Designing a nanobody against a cyclophilin-like protein

The target was a cyclophilin TM1367-like domain-containing protein from Hyphomicrobiales.

Target sequence: MSTTVRITIGDTAIDAVCRDTPTARAVVEACPFTAEANVWGEEVFFSAPIDAGDEADQKQVVEPGEIAYWVQGGAIAIGFGPTPASTGDEIRLVAPTNIWADAVGDVRALKAAKAGDPVRVEAV

Starting nanobody, numbered sequentially along the chain: QVQLVESGGGLVQAGGSLRLSCAASGATSSIVLTTWFRQAPGKEREFVAAVTWKDGVTTYLPSVKGRFTISRDNAKNTVYLQMSSLKPEDTAVYYCGGLAGRRFLYNVLRGYWGQGTQVTVSS

Predicted complex (target, then binder):
């Protein structure tokens, strides 16, 4: 049975269906938690209070809808389009990340998010 | 606290090279990421390059990839930006920042940048 996590950033909510990964389990265990949004091009990221290690299948270039965790930065990242590091339309994060969930719906809704917006993450 | 100080800017001819330094002091063991940004007159500040401190992953602005190299010297707690094949378009004030623990060492919206270091590339 898969677990869904709701990530609310400002007025925008994204439901994320967890993959079967150590990072996903750690995120679910930490729920609910709050954070403050940061923006980097078409990417929103925020701190997560979890302790997860590097997974073997990390990605730096992600597909739309993949929800990432940057281990060294302790941050969940959601790319919805090009970042300052991107070539073309790729979604390139600053470092390789664990992919732990897949968004339900269109992550382009996060274009409305601004640096400093409140973030809430909760299991549903 | 971590403090970062930029140096190494100057005037250089197109095609030339410069090495910028970002020296860290204070609680340097907490540093996770060091980032270079630049700002040209009348333009927004833009990301140039980043390096993660533990595993050395580098990420670049595409227009500088292959010309600029970011690196870290562990013994000196210093991050370098080696700039080669410089173009007049690279003229800007260069700033360093990054992430220490969970606190960002810069805030573009709040203007927490230091003095930076001027790079001027003449044609």
């Amino acid at each position: 049975m898969s677990t869904t996590v709701r990530i609310t950033i400002g007025d925008t909510a994204i439901d994320a269906v967890c993959r079967d990964t150590p990072t996903a389990r750690a995120v679910v265990e930490a729920c609910p938690f709050t954070a403050e949004a940061n923006v980097w091009g078409e990417e929103v990221f925020f701190s997560a209070p979890i302790d997860a290690g590097d997974e073997a299948d990390q990605k730096q270039v992600v597909e739309p809808g993949e929800i990432a965790y940057w281990v060294q930065g302790g941050a969940i990242a959601i790319g919805f389009g090009p970042t300052p590091a991107s070539t073309g339309d790729e979604i390139r994060l600053v470092a390789p990340t664990n992919i732990w969930a897949d968004a339900v719906g269109d992550v382009r809704a996060l274009k409305a998010a601004k640096a400093g917006d409140p973030v809430r993450v909760e299991a549903v | 606290q971590v403090q970062l100080v930029e140096s190494g800017g100057g005037l250089v001819q197109a095609g030339g090279s410069l090495r910028l330094s970002c020296a860290a002091s204070g609680a340097t063991s907490s540093i996770v990421l060091t980032t270079w940004f630049r700002q040209a007159p009348g333009k927004e500040r833009e990301f140039v390059a980043a390096v993660t401190w533990k595993d050395g992953v580098t990420t670049y602005l595409p227009s500088v990839k292959g010309r600029f190299t970011i690196s870290r010297d562990n013994a000196k707690n210093t991050v370098y930006l080696q700039m080669s094949s410089l173009k007049p378009e690279d003229t800007a004030v260069y700033y360093c920042g990054g992430l220490a623990g969970r606190r960002f060492l810069y805030n573009v919206l709040r203007g927490y940048w230091g003095q930076g270091t001027q790079v001027t590339v003449s044609s």

All structures and binding effects described here were predicted by computation, not measured.

The first candidate changed the nanobody's CDR2 with T59I and was predicted to be strongly deleterious. T59 had hydrogen-bonded to target Q60 and the backbone of target V94, while also resting against V94. With isoleucine, no reliable binding pose emerged. Isoleucine branches like threonine but has no hydroxyl, so losing those bonds was the likely cause. The starting design remained the incumbent, the best so far.

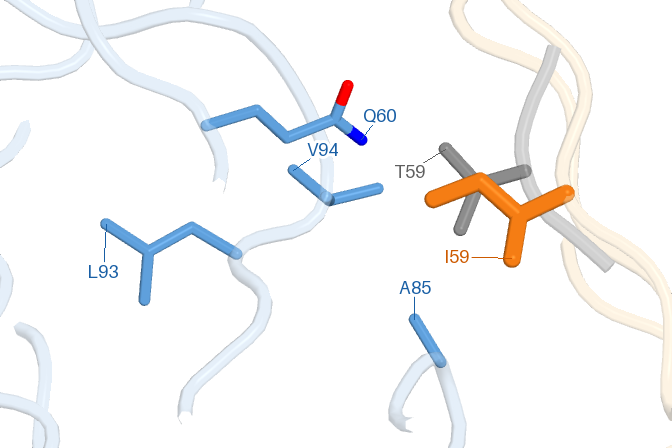
T59I beside target Q60, A85, L93 and V94, with the old side chain in gray, the new one in orange and target residues in blue. Only one of the repeated predictions is pictured each time, with dashes for its possible hydrogen bonds; the text follows the consensus of the predictions, so the two can differ.

Combining L33V, K54H and L109S was also predicted to be strongly deleterious. In CDR1, L33 had lain against target W70 and V94, whereas the nanobody's K54 only grazed target Q72 and its L109 had no stable partner. Shortening L33 may have weakened a hydrophobic contact, but the complex could not be modelled confidently, and the changes were not separated.

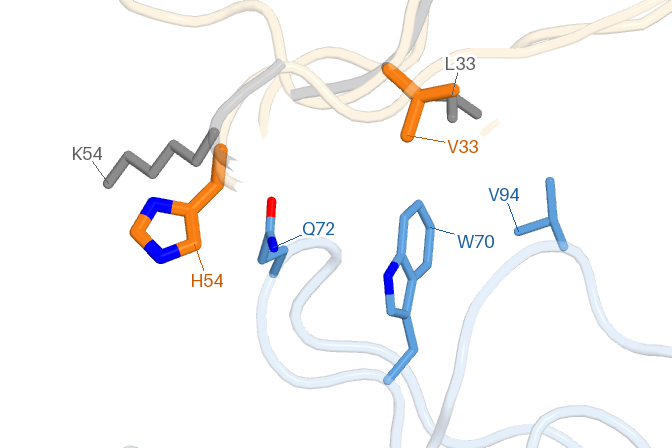
L33V and K54H, overlaid on the earlier pose, with target W70, Q72 and V94.

G101R, in CDR3, was predicted to be beneficial. The glycine had made no lasting contact, while the arginine hydrogen-bonded to the backbone of target V71 and Q72 and lay against G73 and G74. Its reach and hydrogen-bond donors probably suited this accessible backbone. The pose also shifted: nanobody R102 lost its bonds to the target backbone and nanobody F104 left target N38, while nanobody Y106 and L109 met target P49 and F45, respectively. This candidate became the incumbent.

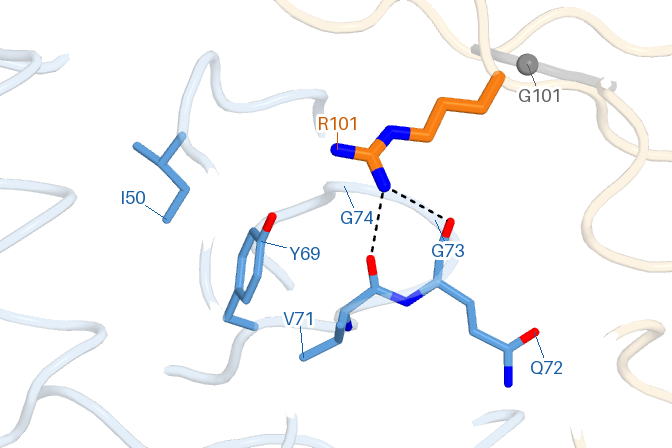
G101R with target I50, Y69, V71, Q72, G73 and G74.

Adding V57Y, L109F and G111W was predicted to be beneficial as well. In CDR2, V57 had touched only target P96; tyrosine kept that contact, extended to A95 and Q60, and hydrogen-bonded to Q60. In CDR3, L109 had sat against target F45 and G73, whereas phenylalanine covered F45, S47 and A75. The new tryptophan met target W40, where glycine had offered no steady contact. The pose moved again, bringing framework F37 onto target P84. Broad aromatic rings plausibly covered this surface better, though none could be credited alone. All three changes were kept.

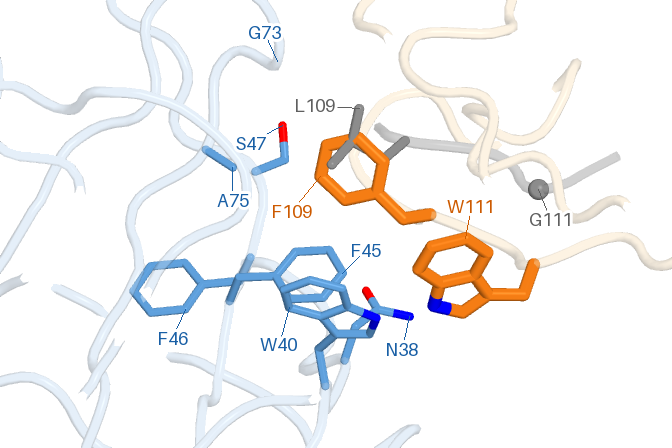
L109F and G111W with target residues including W40, F45, S47 and A75.

Y106I was predicted to be neutral. This CDR3 tyrosine had only brushed target S47, and isoleucine found no stable partner, so there seemed to be little to lose or gain. The incumbent stood.

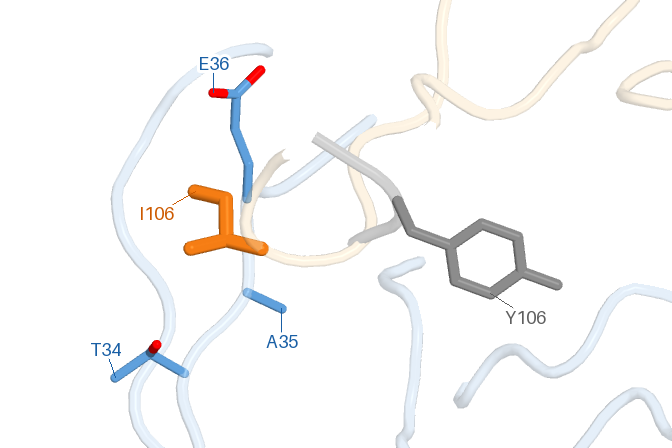
Y106I, with the old nanobody overlaid on the new pose, near target T34, A35 and E36.

The next candidate joined T52V, Y106I and N107I, a set predicted to be beneficial. In CDR2, T52 had skimmed target W70 and A95, while the similarly sized but nonpolar valine settled against W70 and Q72. Nanobody position 107 traded several glancing contacts for packing against target S47, and the isoleucine at 106 now reached target A35. Closer nonpolar packing may explain the gain. Since Y106I alone had been neutral, the benefit probably needed at least one of its companions. The trio entered the incumbent.

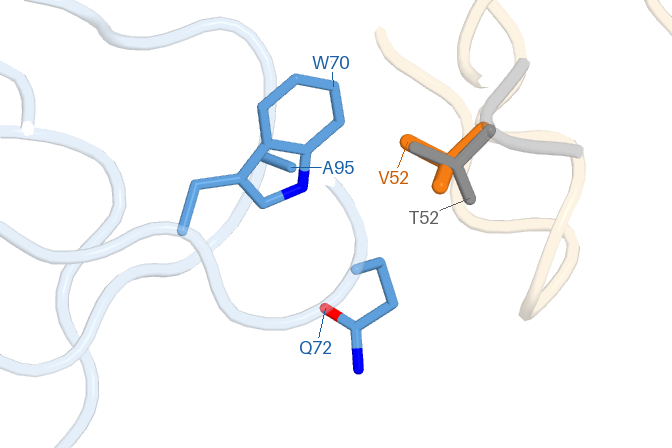
T52V with target W70, Q72 and A95.

Together, D55Y, T59Y and R110N were predicted to be strongly deleterious. Nanobody Y55 kept the contact with target Q72 and added a hydrogen bond to target D54. However, nanobody Y59 lay against target A85 and V94 without threonine's hydrogen bonds, and R110N removed a salt bridge to target E36. Framework F47 also lost target W40. The new contacts apparently could not replace the lost polar ones, and the changes were dropped.

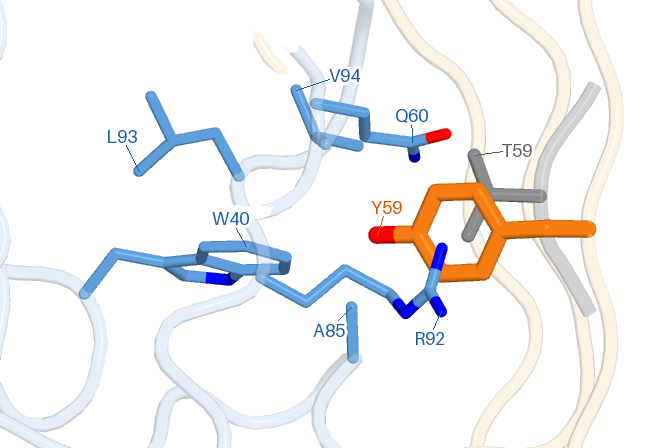
T59Y with target residues including Q60, A85 and V94.

A candidate carrying V52W, T59L and F109Y was likewise predicted to be strongly deleterious. It gave no trustworthy pose, leaving only the old contacts as clues. Leucine could not reproduce threonine's side-chain bonding, tryptophan may have crowded target W70 and Q72, and tyrosine added a hydroxyl to a ring that had fitted against target F45, F46, S47 and A75.

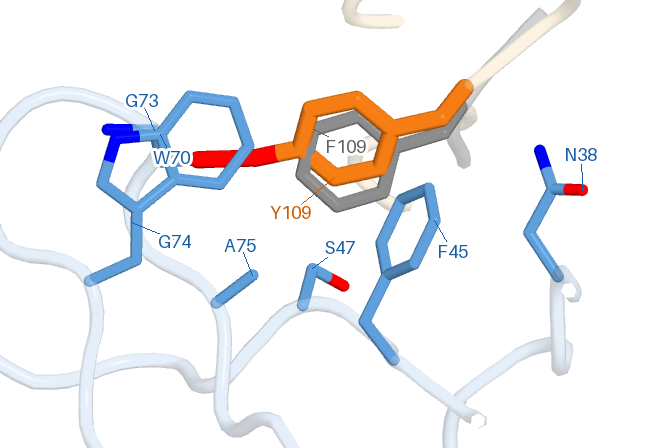
F109Y with target residues including N38, F45, S47 and A75.

K54S, D55S and F109W were predicted to be deleterious as a group. Both CDR2 residues had leaned on target Q72; S55 still did, but S54 hardly reached it. The tryptophan kept target F45, gained packing against N38, W70 and G73, and hydrogen-bonded to S47, yet gave up F46 and A75. Nanobody R101 lost its own bond to target S47, and nanobody I106 left target A35. The larger ring may have disturbed its neighbours, although the serines could also have contributed.

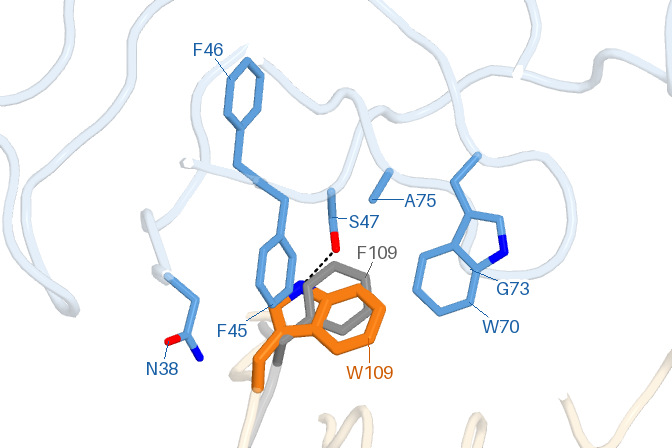
F109W with target N38, F45, F46, S47, W70, G73 and A75.

The combination of V32H, T59Q and I106N was predicted to be strongly deleterious. Nanobody V32 had rested on target W70 and G73, and nanobody I106 on target A35; both became more polar. Glutamine at 59 could form hydrogen bonds in principle, but was perhaps too long to place them as threonine had. Without a dependable pose, these explanations stayed tentative.

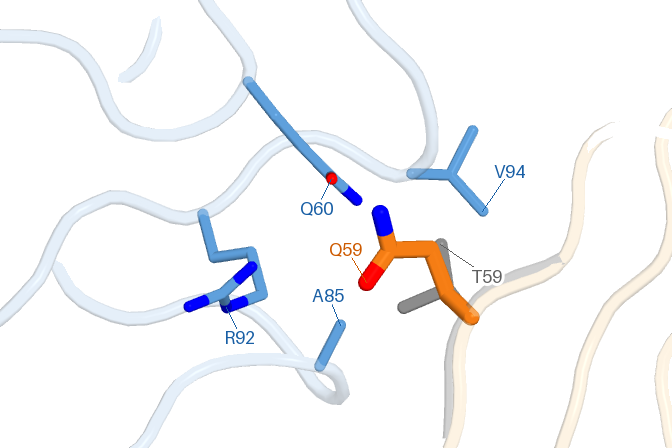
T59Q, overlaid on the earlier pose, with target Q60, A85, R92 and V94.

On its own, Y57F was predicted to be neutral. Removing the hydroxyl cost the hydrogen bond to target Q60, but the ring still covered Q60, A95 and P96. That suggested the bond was dispensable as long as the packing remained. The incumbent kept its tyrosine.

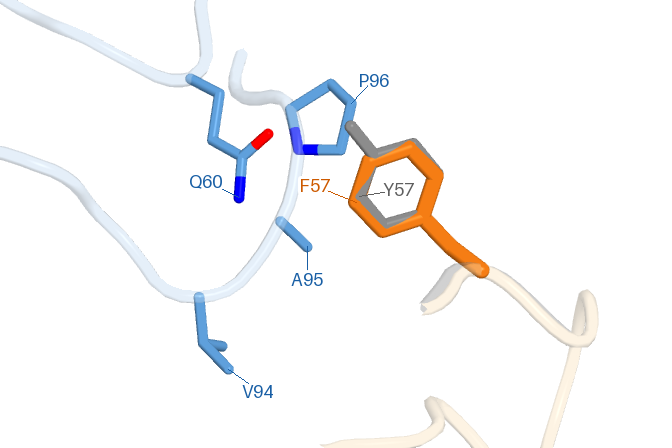
Y57F with target Q60, V94, A95 and P96.

The CDR3 change A100S was also predicted to be neutral. Neither alanine nor serine engaged the target consistently, so the added hydroxyl had no evident partner there. It was not carried forward.

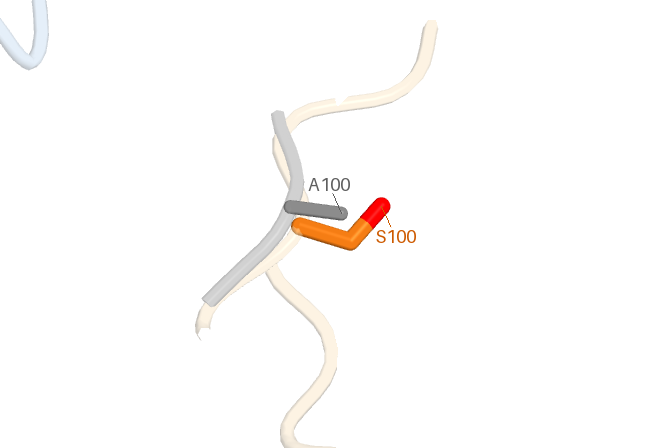
A100S, with no target residue close enough to be drawn.

Next came T59V, F109V and R110I, jointly predicted to be strongly deleterious. These changes removed the hydroxyl facing target Q60 and V94, the ring against target F45 and the charge paired with target E36. Any of those losses could have mattered, and the nanobody could no longer be placed with confidence.

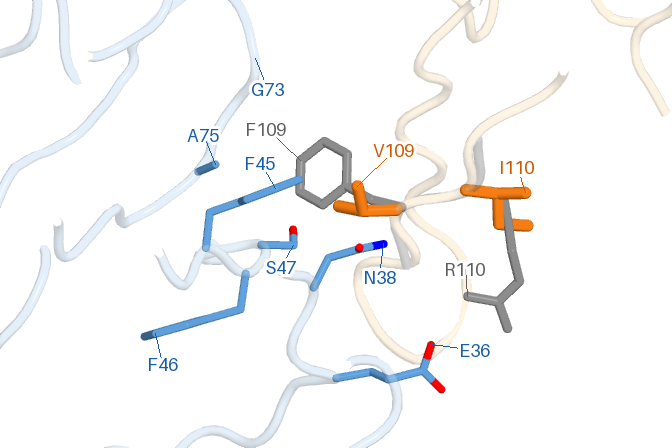
F109V and R110I, overlaid on the earlier pose, with target residues including E36, F45, S47 and A75.

V52R, D55E and F109Y made a candidate predicted to be strongly deleterious. A long, charged arginine replaced the compact valine beside target W70, the acidic side chain against target Q72 grew longer, and the ring on target F45 again gained a hydroxyl. Crowding or buried polar groups were plausible causes, but there was no reliable pose to check them against.

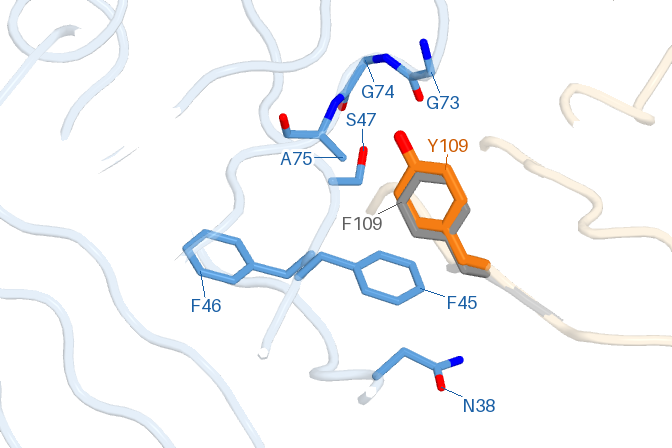
F109Y, overlaid on the earlier pose, with target residues including F45, F46, S47 and A75.

Introducing V32L, V52A and V108K was predicted to be strongly deleterious. The leucine kept valine's contacts with target W70 and G73, and the lysine added a salt bridge to the existing packing against target E36. The alanine, however, lost hold of target W70 and Q72. Nanobody R101 also lost its hydrogen bonds to target S47 and G73, and the backbone of nanobody F109 its bond to target N38. These losses seemingly outweighed the new charge pair, and the incumbent stayed.

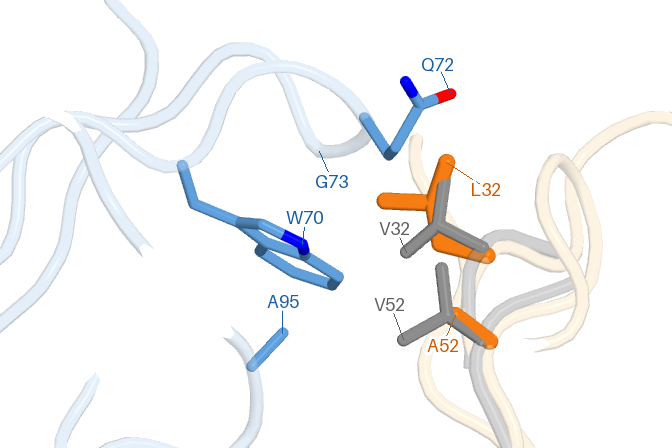
V32L and V52A with target W70, Q72, G73 and A95.

The best design overall was the sixth candidate, carrying T52V, V57Y, G101R, Y106I, N107I, L109F and G111W. Together these were predicted to be strongly beneficial relative to the start, with a confidently modelled interface.

Final sequence: QVQLVESGGGLVQAGGSLRLSCAASGATSSIVLTTWFRQAPGKEREFVAAVVWKDGYTTYLPSVKGRFTISRDNAKNTVYLQMSSLKPEDTAVYYCGGLARRRFLIIVFRWYWGQGTQVTVSS

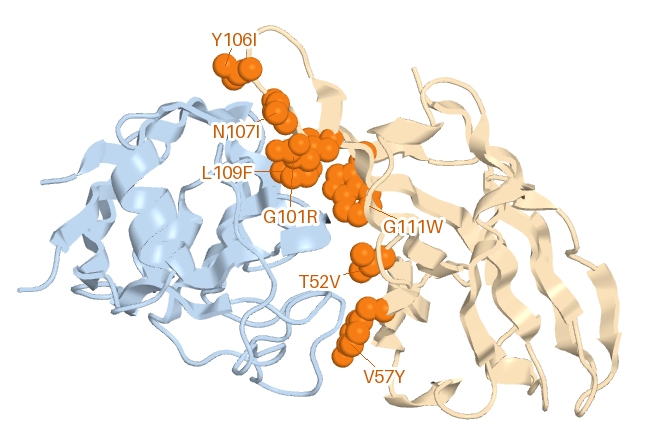
The whole final complex, with the target in pale blue, the nanobody in pale orange and side chains that differ from the start as orange spheres.

Against this target, the predictions favored threonine at nanobody position 59, hydrogen-bonded to target Q60 and the V94 backbone, and arginine at 101, bonded in the final model to target S47 and the G73 backbone. Single changes supported both choices. An aromatic ring at nanobody 57, with or without its hydroxyl, suited target Q60, A95 and P96.

The other preferences came from combined changes and were less certain. Around target W70, the predictions favored the nanobody's aliphatic V32, L33 and V52. In CDR3, they favored F109 against target F45, W111 against target W40, R110 paired with target E36, and isoleucines at 106 and 107. They argued against replacing T59, putting very small, bulky or charged side chains at 52, or altering the ring at 109. An extra hydrogen bond or salt bridge brought no predicted gain in the candidates that also gave up the bonds of T59 or R101.